The target is C-type lectin domain containing 5A, from Toxicofera.

Target sequence: MSWCFASKTQTNMNWKLMGTIVPTLTIKLIGSSLFFLYISQIFSEVPKITSPGKTSCLIRWTLYEGKCYHFSTLQNTWDGSQKMCAQFNSHLVIISNKAELAFLISKTQTADYFIGLRNSNGQWKWIDNTKFEPGLFSIQDKTNDCATIGLNSTISRSCSELNRFICEETV

Starting minibinder sequence: QSLVQVVRREARRPPEEARRLLRREAERRIERARRRGKDPALLEEARAMLYDIADLVAEDPEEAYSAHIERNGRLIDRILNQ

The two are predicted to dock like this:
């Protein structure tokens, strides 16, 4: 259990090195810790991740629950509507819940609007490729391949028909 | 000159003059984009946005420096110039 430690000369050098190395390492550890705390504080205060959502929208766009929507006044085909939304860093609206659905319908007034829901090979999918959940709403008259919403509930329509459309800003 | 720079410059004018000059600038940019073959429907949406910006800044000149106007201005510049 006995250990022969460094000679007296080596011990003196070790104490002088400890006198410079320990403060230097302590400063570096404190600096590194402050740097990580600073970086953590920056990420915590950056609104990109912890933000509750948007507080303002593009001009002529509507804010609801941290999301921004555009109810077009012009008409287009479904594909043309999706391309139009894309020009504004947006997409045809994806409806995630009944509160969102009710809000969107309340803004449609007397018109029907294309949404980001279409039928492909007998299966209704949102434009993000998620499957349509039937509990959200019932699509009436499923003889066509594109969905609209309006006062008369969700109805399928020809994808080449001209309709107004709802854009949702991409996150 | 970027749209945001024009908006900020004209915001220093009296409200009716600022609105008029900003609408004139909007029409000039829209016509240029039309000649380049941009989609007419896209140009109508951009025109409406530019007119609303003109109205907003004329009523409240400090809005010319808001993050809201800067974001809108950069988007419209991208839409019209690409």
């Amino acid at each position: 259990m006995s250990w022969c430690f460094a000679s007296k000369t080596q011990t003196n050098m070790n104490w002088k090195l400890m006198g410079t190395i320990v403060p230097t390492l302590t400063i570096k550890l404190i600096g590194s810790s402050l740097f990580f705390l600073y970086i953590s504080q920056i990420f915590s205060e950056v609104p990109k991740i912890t933000s509750p959502g948007k507080t303002s929208c593009l001009i002529r766009w509507t804010l609801y629950e941290g999301k921004c929507y555009h109810f077009s006044t012009l008409q287009n085909t479904w594909d043309g509507s999706q391309k139009m939304c894309a020009q504004f860093n947006s997409h045809l609206v994806i409806i995630s819940n009944k509160a969102e659905l009710a809000f969107l319908i309340s803004k449609t007034q007397t018109a029907d609007y294309f949404i980001g829901l279409r039928n492909s090979n007998g299966q209704w999918k949102w434009i993000d490729n998620t499957k349509f959940e039937p509990g959200l709403f019932s699509i009436q008259d499923k003889t066509n391949d594109c969905a609209t919403i309006g006062l008369n509930s969700t109805i399928s329509r020809s994808c080449s028909e001209l309709n107004r459309f709802i854009c949702e800003e991409t996150v | 000159q970027s749209l945001v720079q024009v908006v900020r410059r004209e915001a220093r004018r009296p409200p009716e003059e600022a609105r008029r000059l900003l609408r004139r600038e909007a029409e000039r940019r829209i016509e240029r984009a039309r000649r380049r073959g941009k989609d007419p429907a896209l140009l109508e949406e951009a025109r409406a946005m530019l007119y609303d910006i003109a109205d907003l800044v004329a009523e409240d000149p400090e809005e010319a420096y808001s993050a809201h106007i800067e974001r809108n201005g950069r988007l419209i510049d991208r839409i019209l110039n690409q």

All structures and binding changes here are computational predictions, not measurements.

Q: With the starting binder as the reference, would replacing E with Q at position 45 strengthen its grip on the target?

A: No, the predicted grip weakens. On binder helix 3, E45 hydrogen-bonds to target H70 and rests against target F88. Q45 keeps both contacts, which suggests that glutamate's negative charge contributes something a neutral amide cannot.

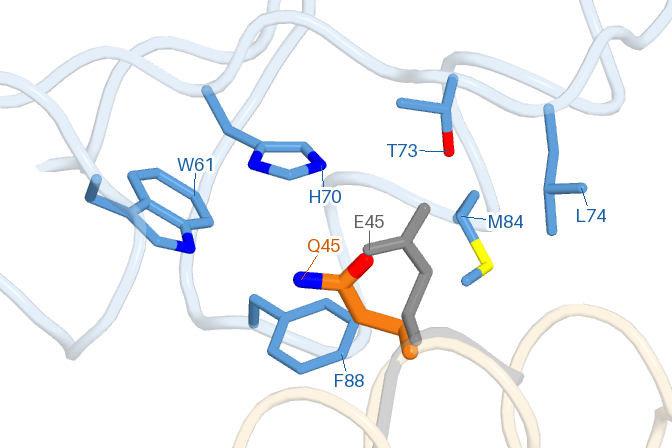
E (gray) to Q (orange) at position 45, with target residues including H70 and F88 in blue. These views use one predicted model apiece and draw its polar contacts as dashes; the discussion ignores those that don't recur across predictions.

Q: Does I to S at position 79 make the binder bind better?

A: No, it is predicted to bind far worse. I79, on binder helix 5, lies against target Q87 and F88. The candidate cannot be placed reliably, but small, polar serine probably leaves the aromatic ring poorly covered.

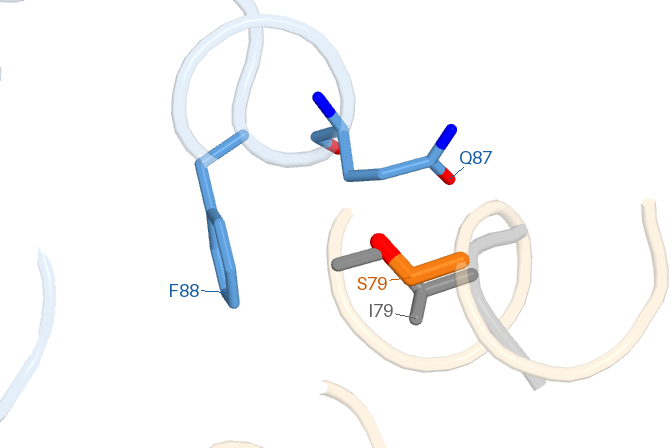
I to S at position 79, overlaid on the reference pose, with target Q87 and F88.

Q: Is binding impaired by L to H at position 75?

A: Yes, modelled binding is impaired. L75, on binder helix 5, touches two hydrophobic target residues, L58 and F88. Histidine's contacts are uncertain because the candidate has no dependable pose, though its polar ring plausibly suits this patch less well.

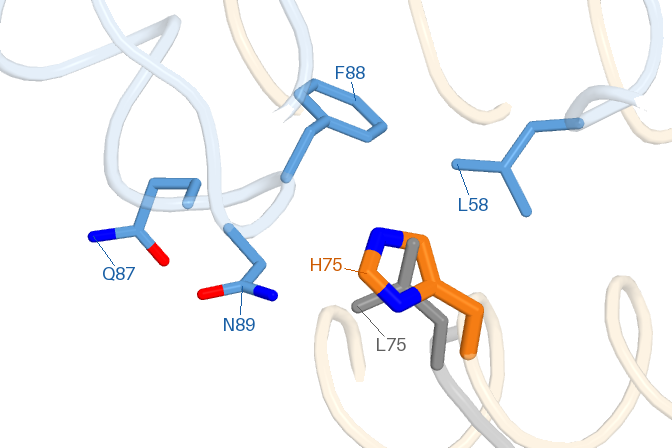
L to H at position 75, with target L58, Q87, F88 and N89.

Q: Is it true, as my colleague thinks, that I to W at position 53 gives poorer binding than the reference?

A: Yes, predicted binding is much poorer. I53, on binder helix 3, meets target I59. No trustworthy arrangement emerges with tryptophan, which is also hydrophobic but may be too bulky here.

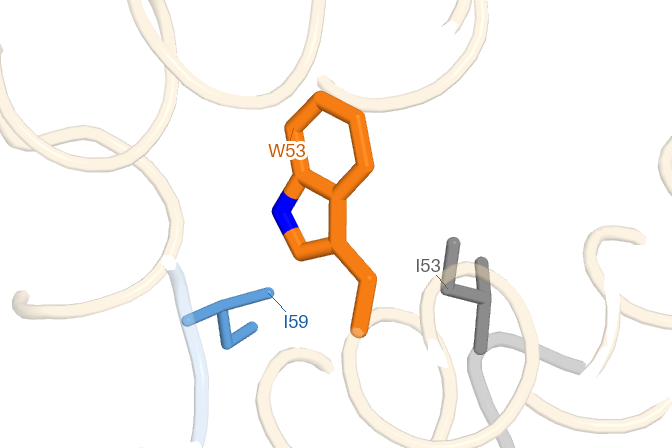
I to W at position 53, with target I59.

Q: Is the candidate with E to K at position 45 expected to keep, gain or lose binding?

A: It is expected to lose a great deal. Binder E45 contacts target H70 and F88, whereas lysine's placement is unresolved. Reversing the charge costs more than neutralizing it, consistent with a preference for an acidic side chain.

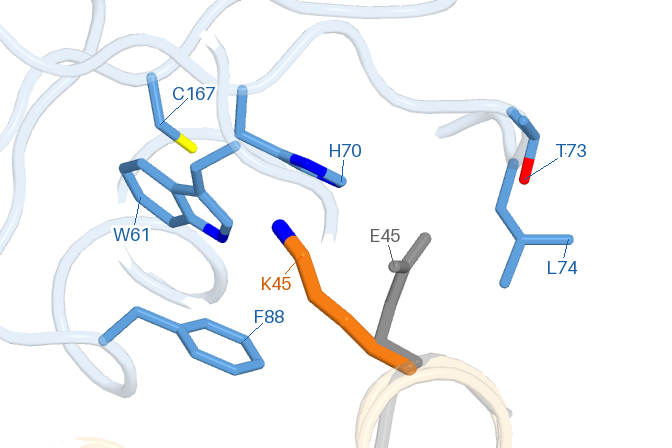
E to K at position 45, overlaid on the reference pose, with target residues including H70 and F88.

Q: Does A to L at position 41 give better affinity than the reference has?

A: Yes, predicted affinity is better, and this candidate becomes the reference. On binder helix 3, alanine only grazes target L74 and M84. Leucine reaches far enough to settle against both, probably burying more nonpolar surface.

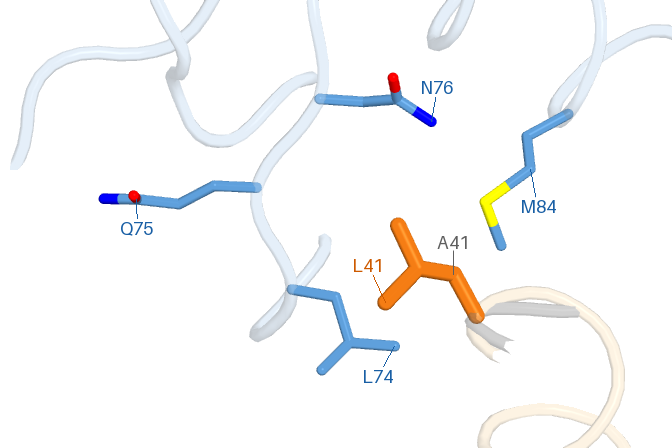
A to L at position 41, with the earlier binder overlaid on the new pose, near target L74 and M84.

Q: Would E to L at position 45 strengthen the binder's grip?

A: No, the computed grip weakens sharply. In the current reference, binder E45 leans on target F88, and leucine does the same, so these contacts do not explain the loss. Glutamine, lysine and leucine all remove the negative charge, a plausible common cause.

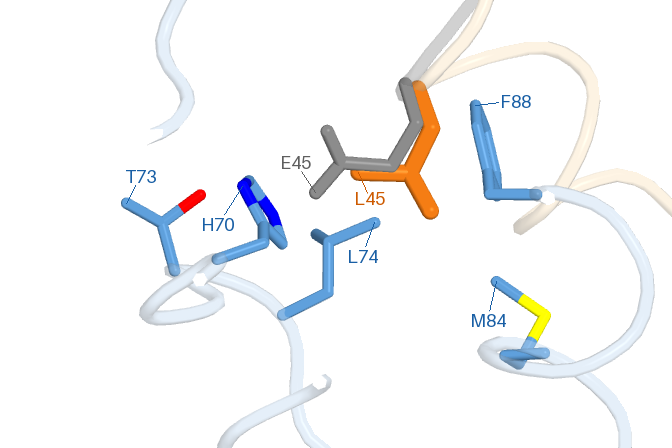
E to L at position 45, with target residues including H70, L74 and F88.

Q: Does M to L at position 49 make the binder bind better?

A: No, it is modelled to bind far worse. M49, on binder helix 3, sits against target F88. Leucine meets target I59 instead, and binder A48 loses contact with target R60. Methionine's longer, flexible chain may fit where a branched one cannot.

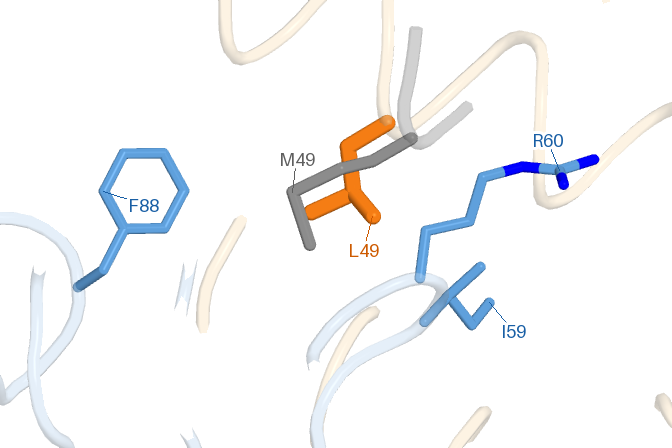
M to L at position 49, with target I59, R60 and F88.

Q: Is binding impaired by K to L at position 38?

A: Not at all; predicted binding is enhanced, and L38 joins L41 in the reference. Neither side chain at this binder loop position touches the target consistently. Elsewhere, binder M49 gains contact with target R60, and binder Q82 gains a hydrogen bond to target Q87. The benefit may therefore be indirect, perhaps through how the binder sits.

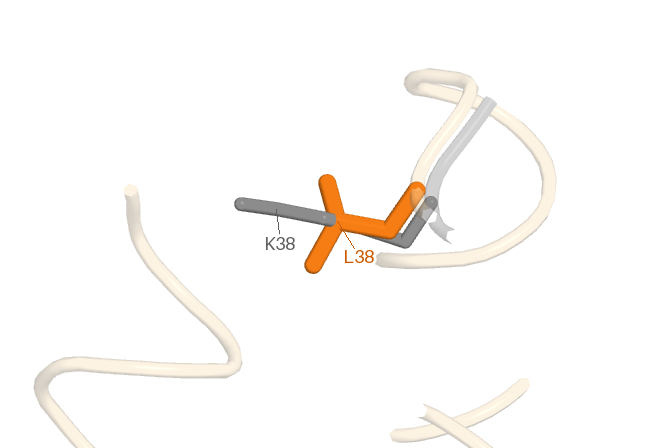
K to L at position 38, with no target residue close enough to draw.

Q: My colleague thinks H to P at position 68 gives poorer binding than the reference. Is that so?

A: Yes, the prediction agrees. H68, on binder helix 5, hydrogen-bonds to the backbone of target C57 and rests on target I59, while proline merely brushes both. Binder I69 picks up contact with I59, but target R60 loses its salt bridge to binder E45 and its contact with binder M49. Proline cannot donate the hydrogen bond and may also distort the helix.

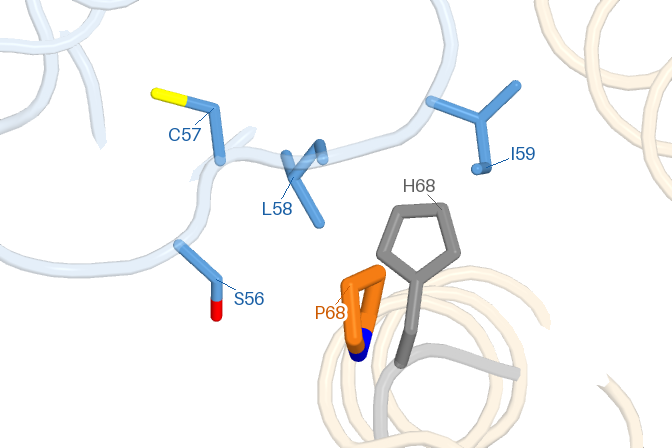
H to P at position 68, with target S56, C57, L58 and I59.

Q: Should we expect R to H at position 71 to keep, gain or lose binding?

A: Binding is expected to stay about the same, and the reference keeps arginine. R71, on binder helix 5, hydrogen-bonds to the backbone of target S56, lies along target L58 and forms a salt bridge with target E169. Histidine retains only a glancing contact with L58, and binder M49 parts from target R60. The contacts do not explain why this is tolerated.

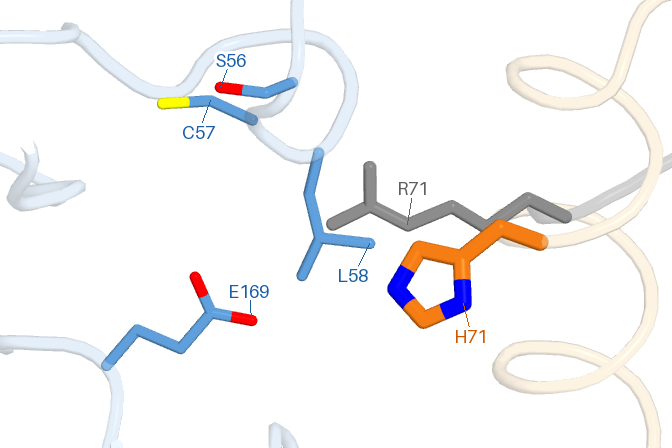
R to H at position 71, with target S56, C57, L58 and E169.

Q: Does Q to A at position 82 improve on the reference's affinity?

A: No, predicted affinity is poorer. Q82, in the loop that ends the binder, hydrogen-bonds to target Q87. Alanine's methyl group cannot form such a bond and finds no lasting contact, which probably accounts for the loss.

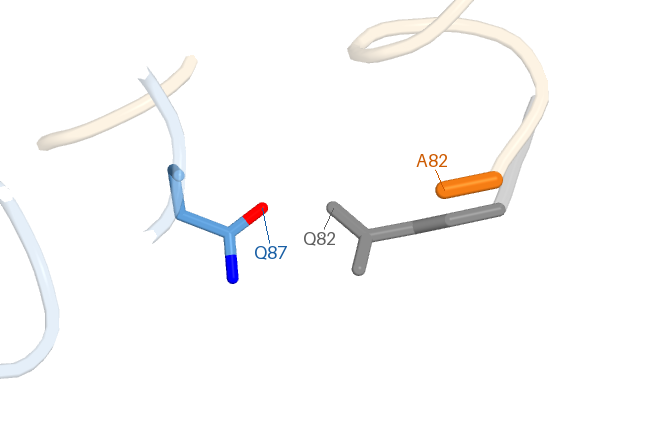
Q to A at position 82, with target Q87.

Q: Would R to S at position 71 tighten the binder's hold on the target?

A: No, the modelled hold weakens. Serine loses all of arginine's contacts with target S56, L58 and E169, and binder M49 again separates from target R60. Histidine gives up the same polar bonds without a clear penalty, so serine's problem may be that it is too short to reach L58.

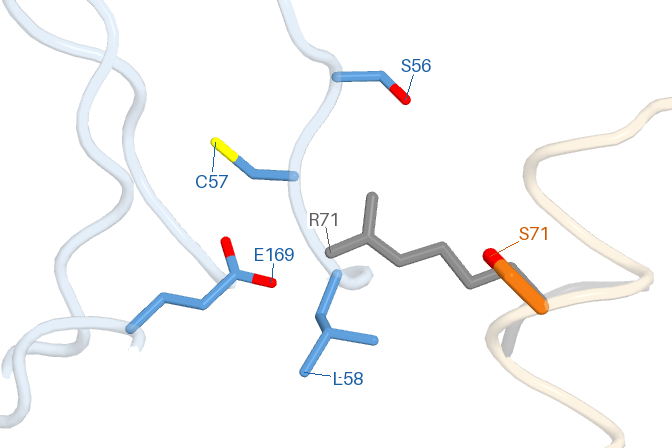
R to S at position 71, with target S56, C57, L58 and E169.

Q: Does A to V at position 46 make the binder bind better?

A: Yes, computed binding goes up, and this replacement enters the reference. On binder helix 3, alanine has no persistent target contact, while valine lightly touches target F88. The salt bridge between binder E45 and target R60 is lost, so that pairing seems dispensable. Extra nonpolar bulk beside F88 may help, although so faint a contact is an incomplete explanation.

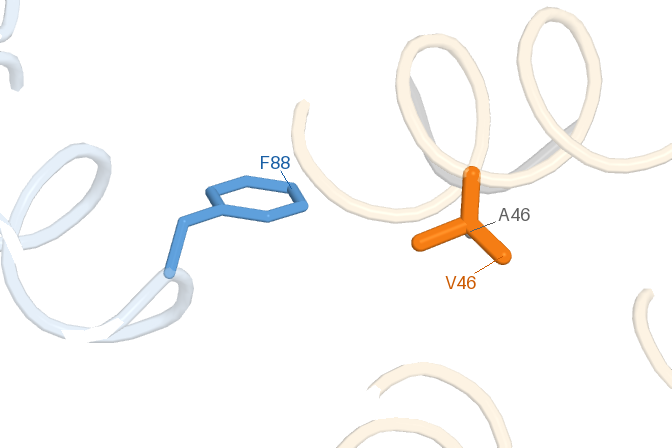
A to V at position 46, with target F88.

Q: Is binding impaired by R to K at position 78?

A: No, predicted binding is preserved, and the reference stays as it is. R78, on binder helix 5, hydrogen-bonds to target N89. Lysine keeps the positive charge but has no regular partner on the target, suggesting that this bond contributes little.

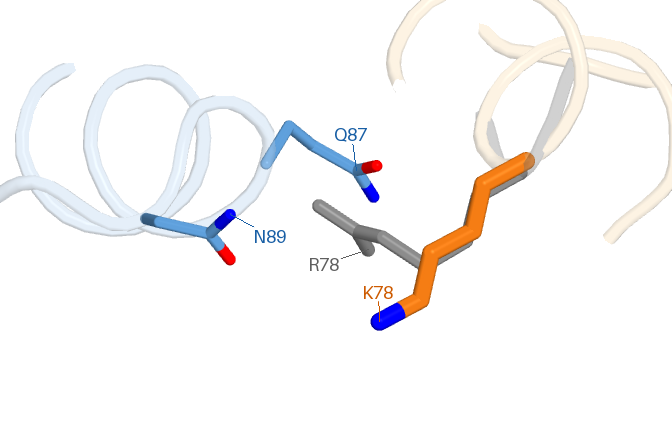
R to K at position 78, with target Q87 and N89.

The best design overall carries K to L at position 38, A to L at position 41 and A to V at position 46. It is predicted to bind far better than the starting binder, with a confidently modelled interface.

Final sequence: QSLVQVVRREARRPPEEARRLLRREAERRIERARRRGLDPLLLEEVRAMLYDIADLVAEDPEEAYSAHIERNGRLIDRILNQ

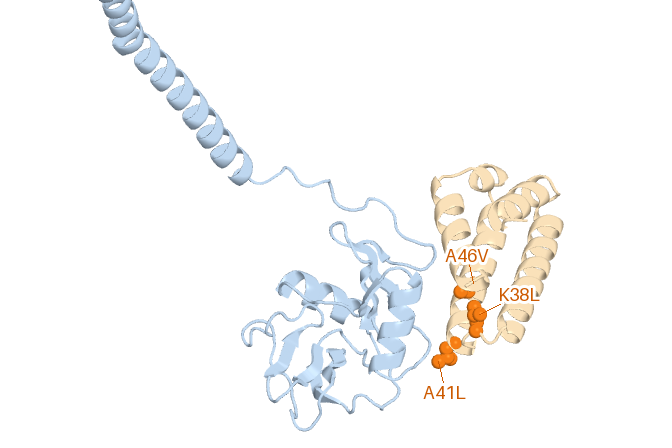
The final complex, with the target pale blue, the binder pale orange and the side chains that differ from the start as orange spheres.

The predictions favor a binder that covers target L58, I59, L74, M84 and especially F88 with well-fitted nonpolar side chains. Binder L42, M49, L75 and I79 surround F88, with V46 at the edge, while binder L41 reaches target L74 and binder I53 meets target I59. Leucine is also preferred over lysine at binder position 38, outside direct contact.

Among polar binder residues, the predictions favor acidic E45 near target H70, Q82 bonding to target Q87, and histidine over proline at position 68. Binder D52 forms a salt bridge with target R60, and binder N72 bonds to the backbone of target I59, though these, like L42, are untested. Position 71 accepts arginine or histidine, and position 78 arginine or lysine.

The binder replacements to avoid, by these predictions, are polar side chains at 75 and 79, tryptophan's bulk at 53, branched leucine at 49, loss of the acid at 45, proline at 68, and very short side chains at 71 and 82.